# Designing a minibinder against a DNA gyrase inhibitory protein

A tryptophan on a helix marked one end of the binding site on this DNA gyrase inhibitory protein from Gammaproteobacteria, and a set of β-strands formed much of the rest. All structures and binding effects described here were computed by a prediction model, not measured in a laboratory.

Target sequence, possibly one domain of the protein: MNYEIKQEEKRTVAGFHLVGPWEQTVKKGFEQLMMWVDSKNIVPKEWVAVYYDNPDETPAEKLRCDTVVTVPGYFTLPENSEGVILTEITGGQYAVAGSSCSR

Starting binder, 85 residues: MTEKQKEIVEALKENFKLLFEIFEELKKTNKEFKDQIQVPSIDLEEGRLYFLIPDNEEAKKVVAENFPKYLKAFKSIEKVLKKYR

In silico complex, binder last:
């Protein structure tokens, strides 16, 4: 089983911020994101969920998450992007794992 | 809710618990560390997990000690998504 320790540059992302039980909000968020991405002809590189809370310490109805895609740093929100946030995933040191890093 | 959706939801719940166990250990290495985890999208063709860690040697040890557990759980999610995708 392998992972890498990598320095990652900050990434500009666009999508939705949701509050509520993650099993509901992450699903709903990616559905909304897919509709928005398609309607605006955006070509995403990565689809990302960001989680802000510990579910053992935070009630389900207060859990926070973002469902977003990575976009170029020069990206601006198109017209009629109501509810879409444009923000950054912080740069820094990351442990990165995936199927290509296998066991 | 379909059987596929139920399996995905259950796998996600189990994966989150493991991820946050590691996160709690990381917080012990740096009190200013923010709670932020990134998980791959619904379409997990490449499936990657990015886990922000403090820039110190103890955080690297925490990851090394806990990584096998949560990588196993991550693969469980990947299998469910591939089964129904």

Initially, the binder's Phe16 and Phe20 lay against that tryptophan, Trp22. Binder residues Leu49, Phe51 and Ile53 formed backbone hydrogen bonds with the target's Ala97, Ala95 and Gln93. Each mutant was made from, and compared with, the best design so far, called the template.

## The second strand and nearby loops

The mutant V39I/Y50K changed the binder's loop residue Val39, which touched target Tyr51, and strand residue Tyr50, which rested on target Tyr94 and Val96. Predicted affinity increased, and this mutant became the template. Ile39 met the target's Val50 and Ile89, while Lys50 kept the Val96 contact and formed salt bridges with target Glu8 and Glu46, despite the nearby positive Arg11. Binder Pro40 also gained a backbone hydrogen bond to target Ala49. Charge pairing and nonpolar packing may both have helped, but neither mutation was tested alone.

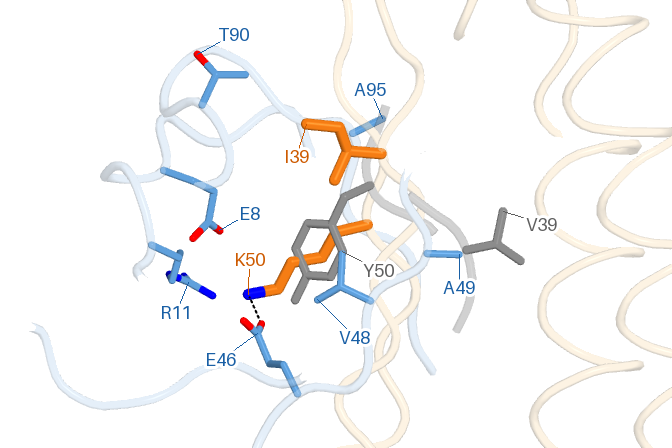
V39I/Y50K near target Glu8, Arg11, Glu46 and Val48, with old side chains gray, new ones orange and target residues blue. Only one of the repeated predictions is pictured each time, with dashes for its possible hydrogen bonds; the text follows the consensus of the predictions, so the two can differ.

P54D replaced a binder loop proline whose backbone hydrogen-bonded to target Gln93. The mutation was predicted to be deleterious. The model could not place this binder reliably, so its contacts were uncertain. Proline restricts backbone motion and may have braced the end of the paired strand.

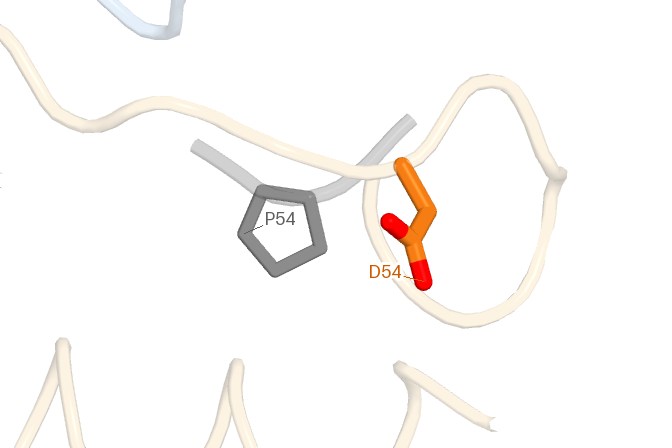
P54D, with no target residue near enough to be drawn.

In E45R, arginine replaced a binder loop glutamate that only grazed target Lys45. Predicted affinity stayed about level, and the template was kept. Arg45 hydrogen-bonded to the Lys45 backbone and lay against target Trp47, but the binder shifted, exchanging some contacts for others, which may have offset any gain.

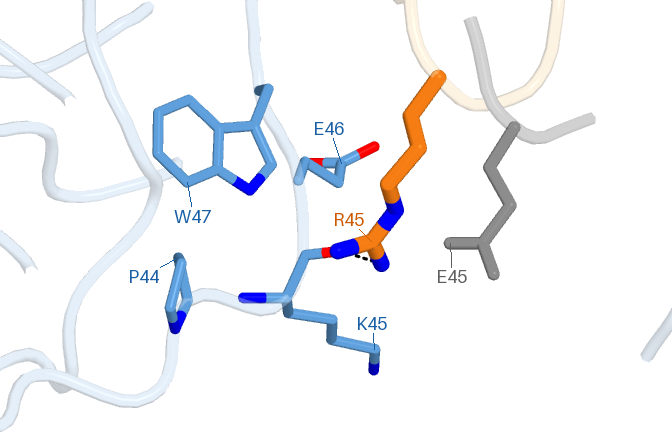
E45R beside target Lys45, Glu46 and Trp47, with the old binder overlaid on the new pose.

## The first helix and position 39

F20M altered the binder's first helix, where Phe20 contacted target Trp22 and Pro55. It was predicted to be neutral and was not retained. Methionine still reached Trp22 and also met target Tyr51, suggesting that a flexible nonpolar chain could stand in for the ring.

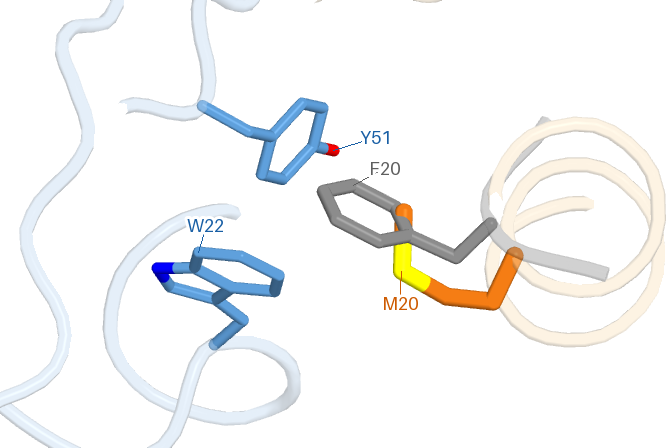
F20M beside target Trp22 and Tyr51, with the old binder overlaid on the new pose.

I39F put a ring where the binder's Ile39 had nestled against target Val50 and Ile89. The modelled interaction hardly changed, so isoleucine stayed. Phe39 merely brushed target Ala49 and Tyr51, implying that the isoleucine contacts were not indispensable.

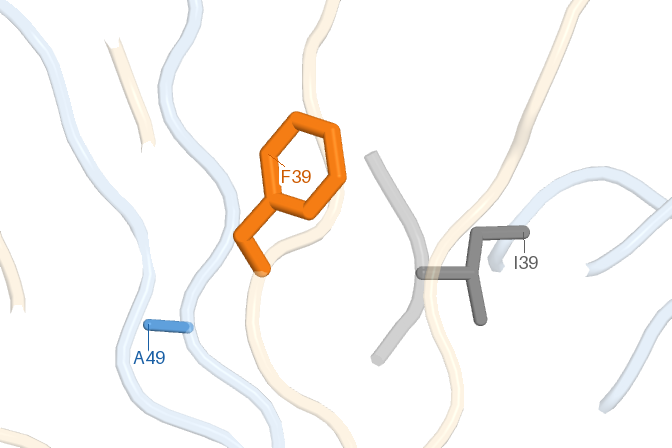
I39F near target Ala49, with the old binder overlaid on the new pose.

K17L replaced a lysine on the binder's first helix that had no consistent contact with the target. Predicted affinity increased greatly, making this mutant the template. Leu17 settled against target Glu23 and Val26, and the binder's Leu12 and Phe16 both gained contact with target Trp47. Leucine probably covered nonpolar surface that suited a charged lysine poorly, helping seat the whole helix.

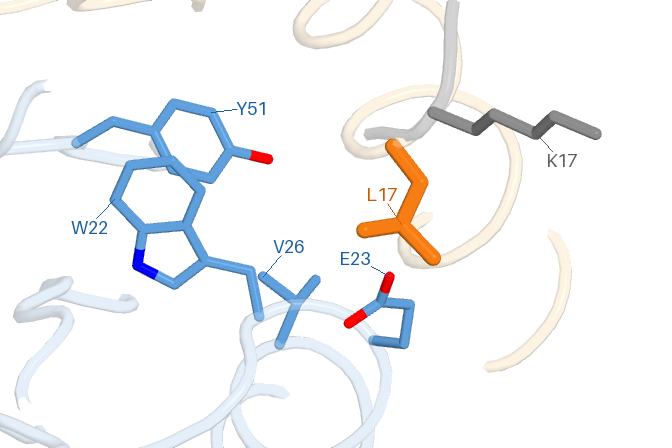
K17L near target Trp22, Glu23, Val26 and Tyr51, with the old binder overlaid on the new pose.

## The second helix and the loop before the first strand

On the binder's second helix, F67K removed a ring that touched target Asn2, Tyr3 and Ala97. The predicted effect was neutral, and the mutation was set aside. Lys67 only skimmed target Met1, so the ring's contacts apparently contributed little.

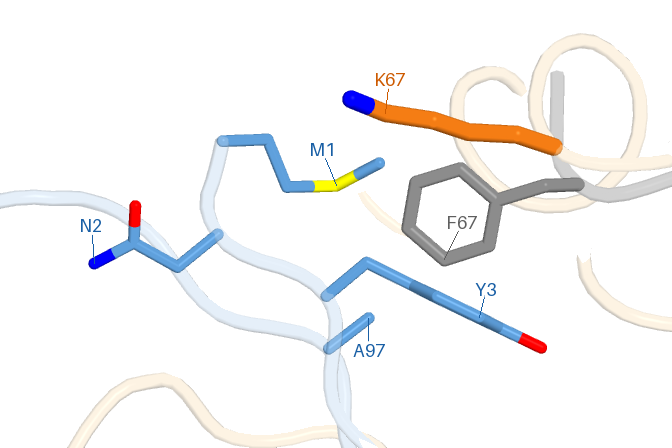
F67K near target Met1, Asn2, Tyr3 and Ala97.

The binder's loop residue Ile37, which leaned on target Tyr52, was changed in I37M. Predicted binding was essentially unaltered, as was the template. Met37 touched target Tyr52 and Asp53 and formed a backbone hydrogen bond with Tyr51, but binder Leu52 and Phe74 lost contacts, perhaps cancelling the benefit.

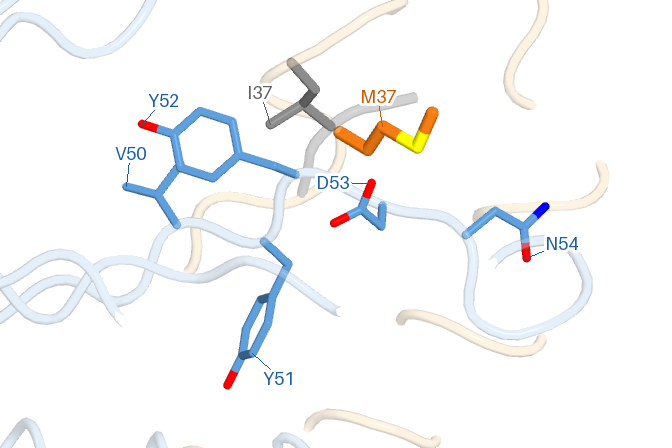
I37M alongside target Val50, Tyr51, Tyr52 and Asp53.

I39W again replaced the binder isoleucine lying against target Val50 and Ile89. This mutation was predicted to diminish binding severely. Trp39 kept both contacts, reached target Thr90 and hydrogen-bonded to Tyr94, yet the binder's Gln5 and Phe16 lost touch with target Met34 and Trp47, respectively. Since phenylalanine had been tolerated in an earlier template, the larger indole may have exceeded the available room and disturbed the first helix.

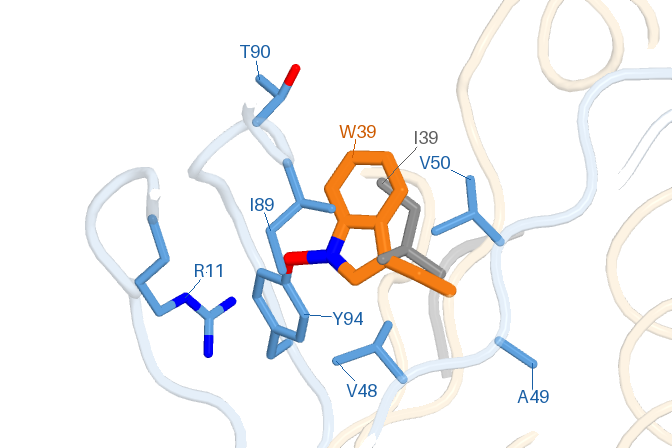
I39W among target Val48, Val50, Ile89, Thr90 and Tyr94.

Q36V changed a binder loop glutamine with no stable partner on the target. The modelled interaction got stronger, and the mutant became the template. Val36 had no stable partner either. An unfavorable approach between binder Asp35 and target Glu57 disappeared, but so did some packing, and the contacts did not clearly explain the result.

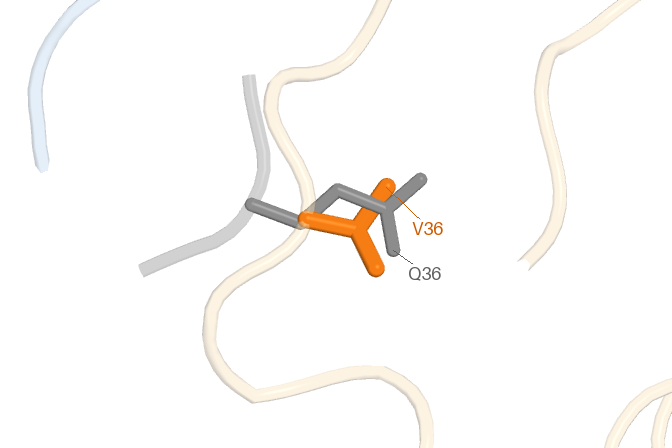
Q36V, with no target residue within drawing range.

## The paired strands and flanking helices

I37V/F51V shortened the binder's Ile37, now barely reaching target Val50 and Tyr51, and its Phe51, which both covered target Ala95 and paired with its backbone. Predicted affinity decreased. Val37 touched target Tyr52, while Val51 kept the hydrogen bonding but lost the packing on Ala95. That loss was a plausible cause, though this pair alone could not establish it.

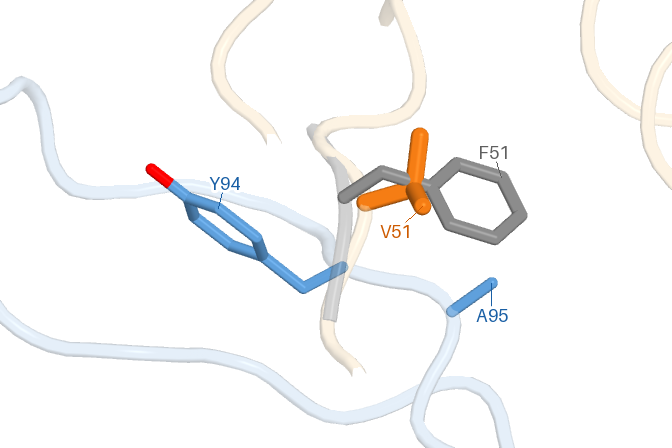
F51V of the double mutant, beside target Tyr94 and Ala95.

Q5K/L12M changed the binder's first helix, where Gln5 touched target Met34 and Leu12 touched target Phe30 and Trp47. Together the mutations were predicted to be deleterious. Lys5 added a salt bridge to target Asp38, but Met12 and binder Val9 both lost contact with Phe30. The charge pair may not have repaid the lost nonpolar packing.

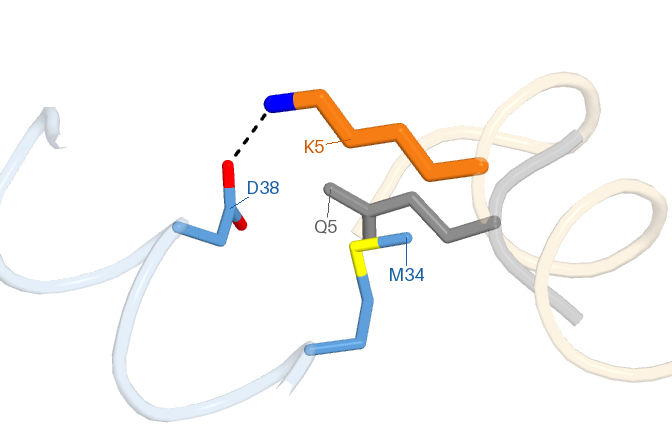
Q5K of the double mutant, beside target Met34 and Asp38.

F51V was next made alone, removing the binder ring that lay over target Ala95. The modelled interaction got weaker. Again the backbone pairing survived while the packing vanished. Valine generally favors strands, but it was probably too short to cover the small alanine, and this mutation could have accounted for the decline of I37V/F51V.

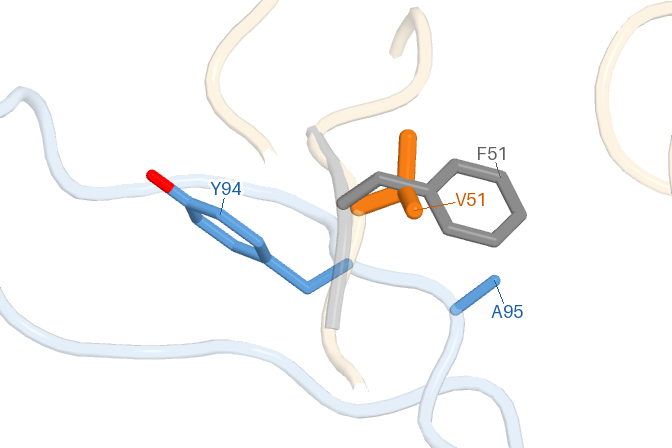
F51V as a single mutation, beside target Tyr94 and Ala95.

A64L enlarged an alanine on the binder's second helix that scarcely touched target Tyr3. It was predicted to diminish binding. Leu64 did pack against Tyr3, but binder Lys60 and Asp55 lost their respective contacts with target Ile5 and Gln93. The added bulk may have nudged this region away.

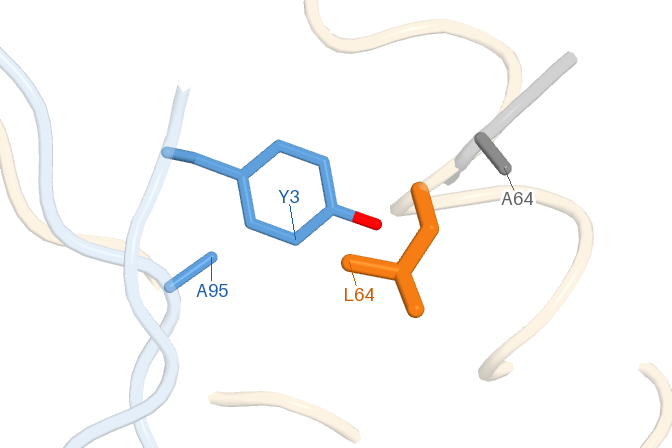
A64L near target Tyr3 and Ala95, with the old binder overlaid on the new pose.

F51I/F67I replaced two binder rings, Phe51 on target Ala95 and Phe67 on target Met1 and Tyr3. Predicted affinity fell. Ile51 retained only the backbone pairing, and Ile67 only the Tyr3 contact. Because position 67 had tolerated lysine while position 51 had suffered with valine, F51I was the likelier cause, although it was not isolated.

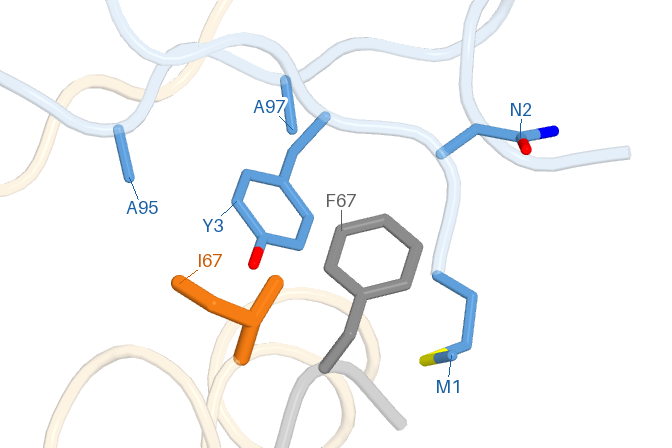
F67I of the double mutant, near target Met1, Tyr3, Ala95 and Ala97.

I42L/F74M changed the binder's first-strand Ile42, backbone-paired with target Trp47, and its second-helix Phe74, which lay on target Ala97 and Gly98. The modelled interaction weakened. Leu42 preserved the pairing, whereas Met74 moved to target Met1, which lost contact with binder Phe67. Either leucine's lower strand preference or the missing ring could have been responsible.

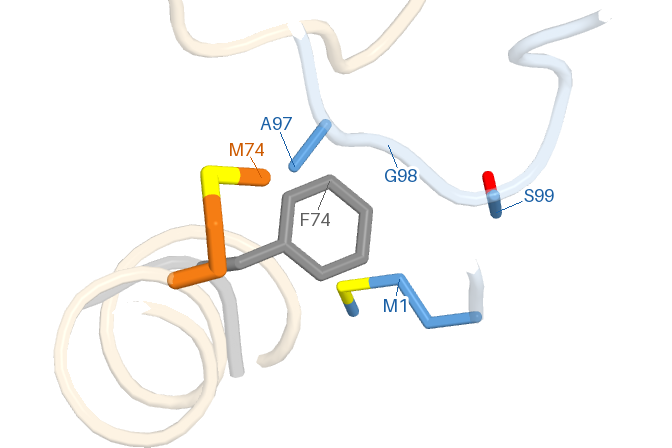
F74M of the double mutant, near target Met1, Ala97, Gly98 and Ser99.

## What the target wants from a binder

The best design combined K17L, Q36V, V39I and Y50K. Its interface was modelled with confidence, and its predicted affinity was far above that of the starting binder.

Final binder sequence: MTEKQKEIVEALKENFLLLFEIFEELKKTNKEFKDVIQIPSIDLEEGRLKFLIPDNEEAKKVVAENFPKYLKAFKSIEKVLKKYR

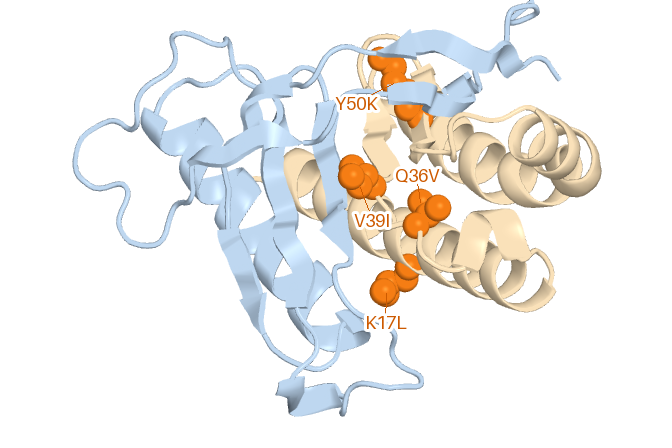
The final complex, with the target pale blue, the binder pale orange and side chains differing from the start shown as orange spheres.

The predictions favored a nonpolar face on the binder's first helix. Leu17 against target Glu23 and Val26 had the clearest support, alongside Leu12 and Phe16 on target Phe30 and Trp47. Either phenylalanine or methionine at position 20 served against target Trp22.

They also favored backbone pairing along two target strands, at Trp47 to Tyr51 and Gln93 to Ala97, supported by the binder's Phe51 over Ala95 and its Pro54 just beyond the strand. Binder Lys50, between target Glu8 and Glu46, and Ile39, against target Val50 and Ile89, were predicted to be beneficial as a pair. Valine was preferred to glutamine at binder position 36 for unclear reasons, while positions 37, 45 and 67 each tolerated a substitution.

The predictions argued against tryptophan at binder position 39, aspartate at 54, leucine at 64 and smaller branched side chains at 51, and against the pairs Q5K/L12M and I42L/F74M. A new local contact generally brought no predicted gain when packing elsewhere was given up.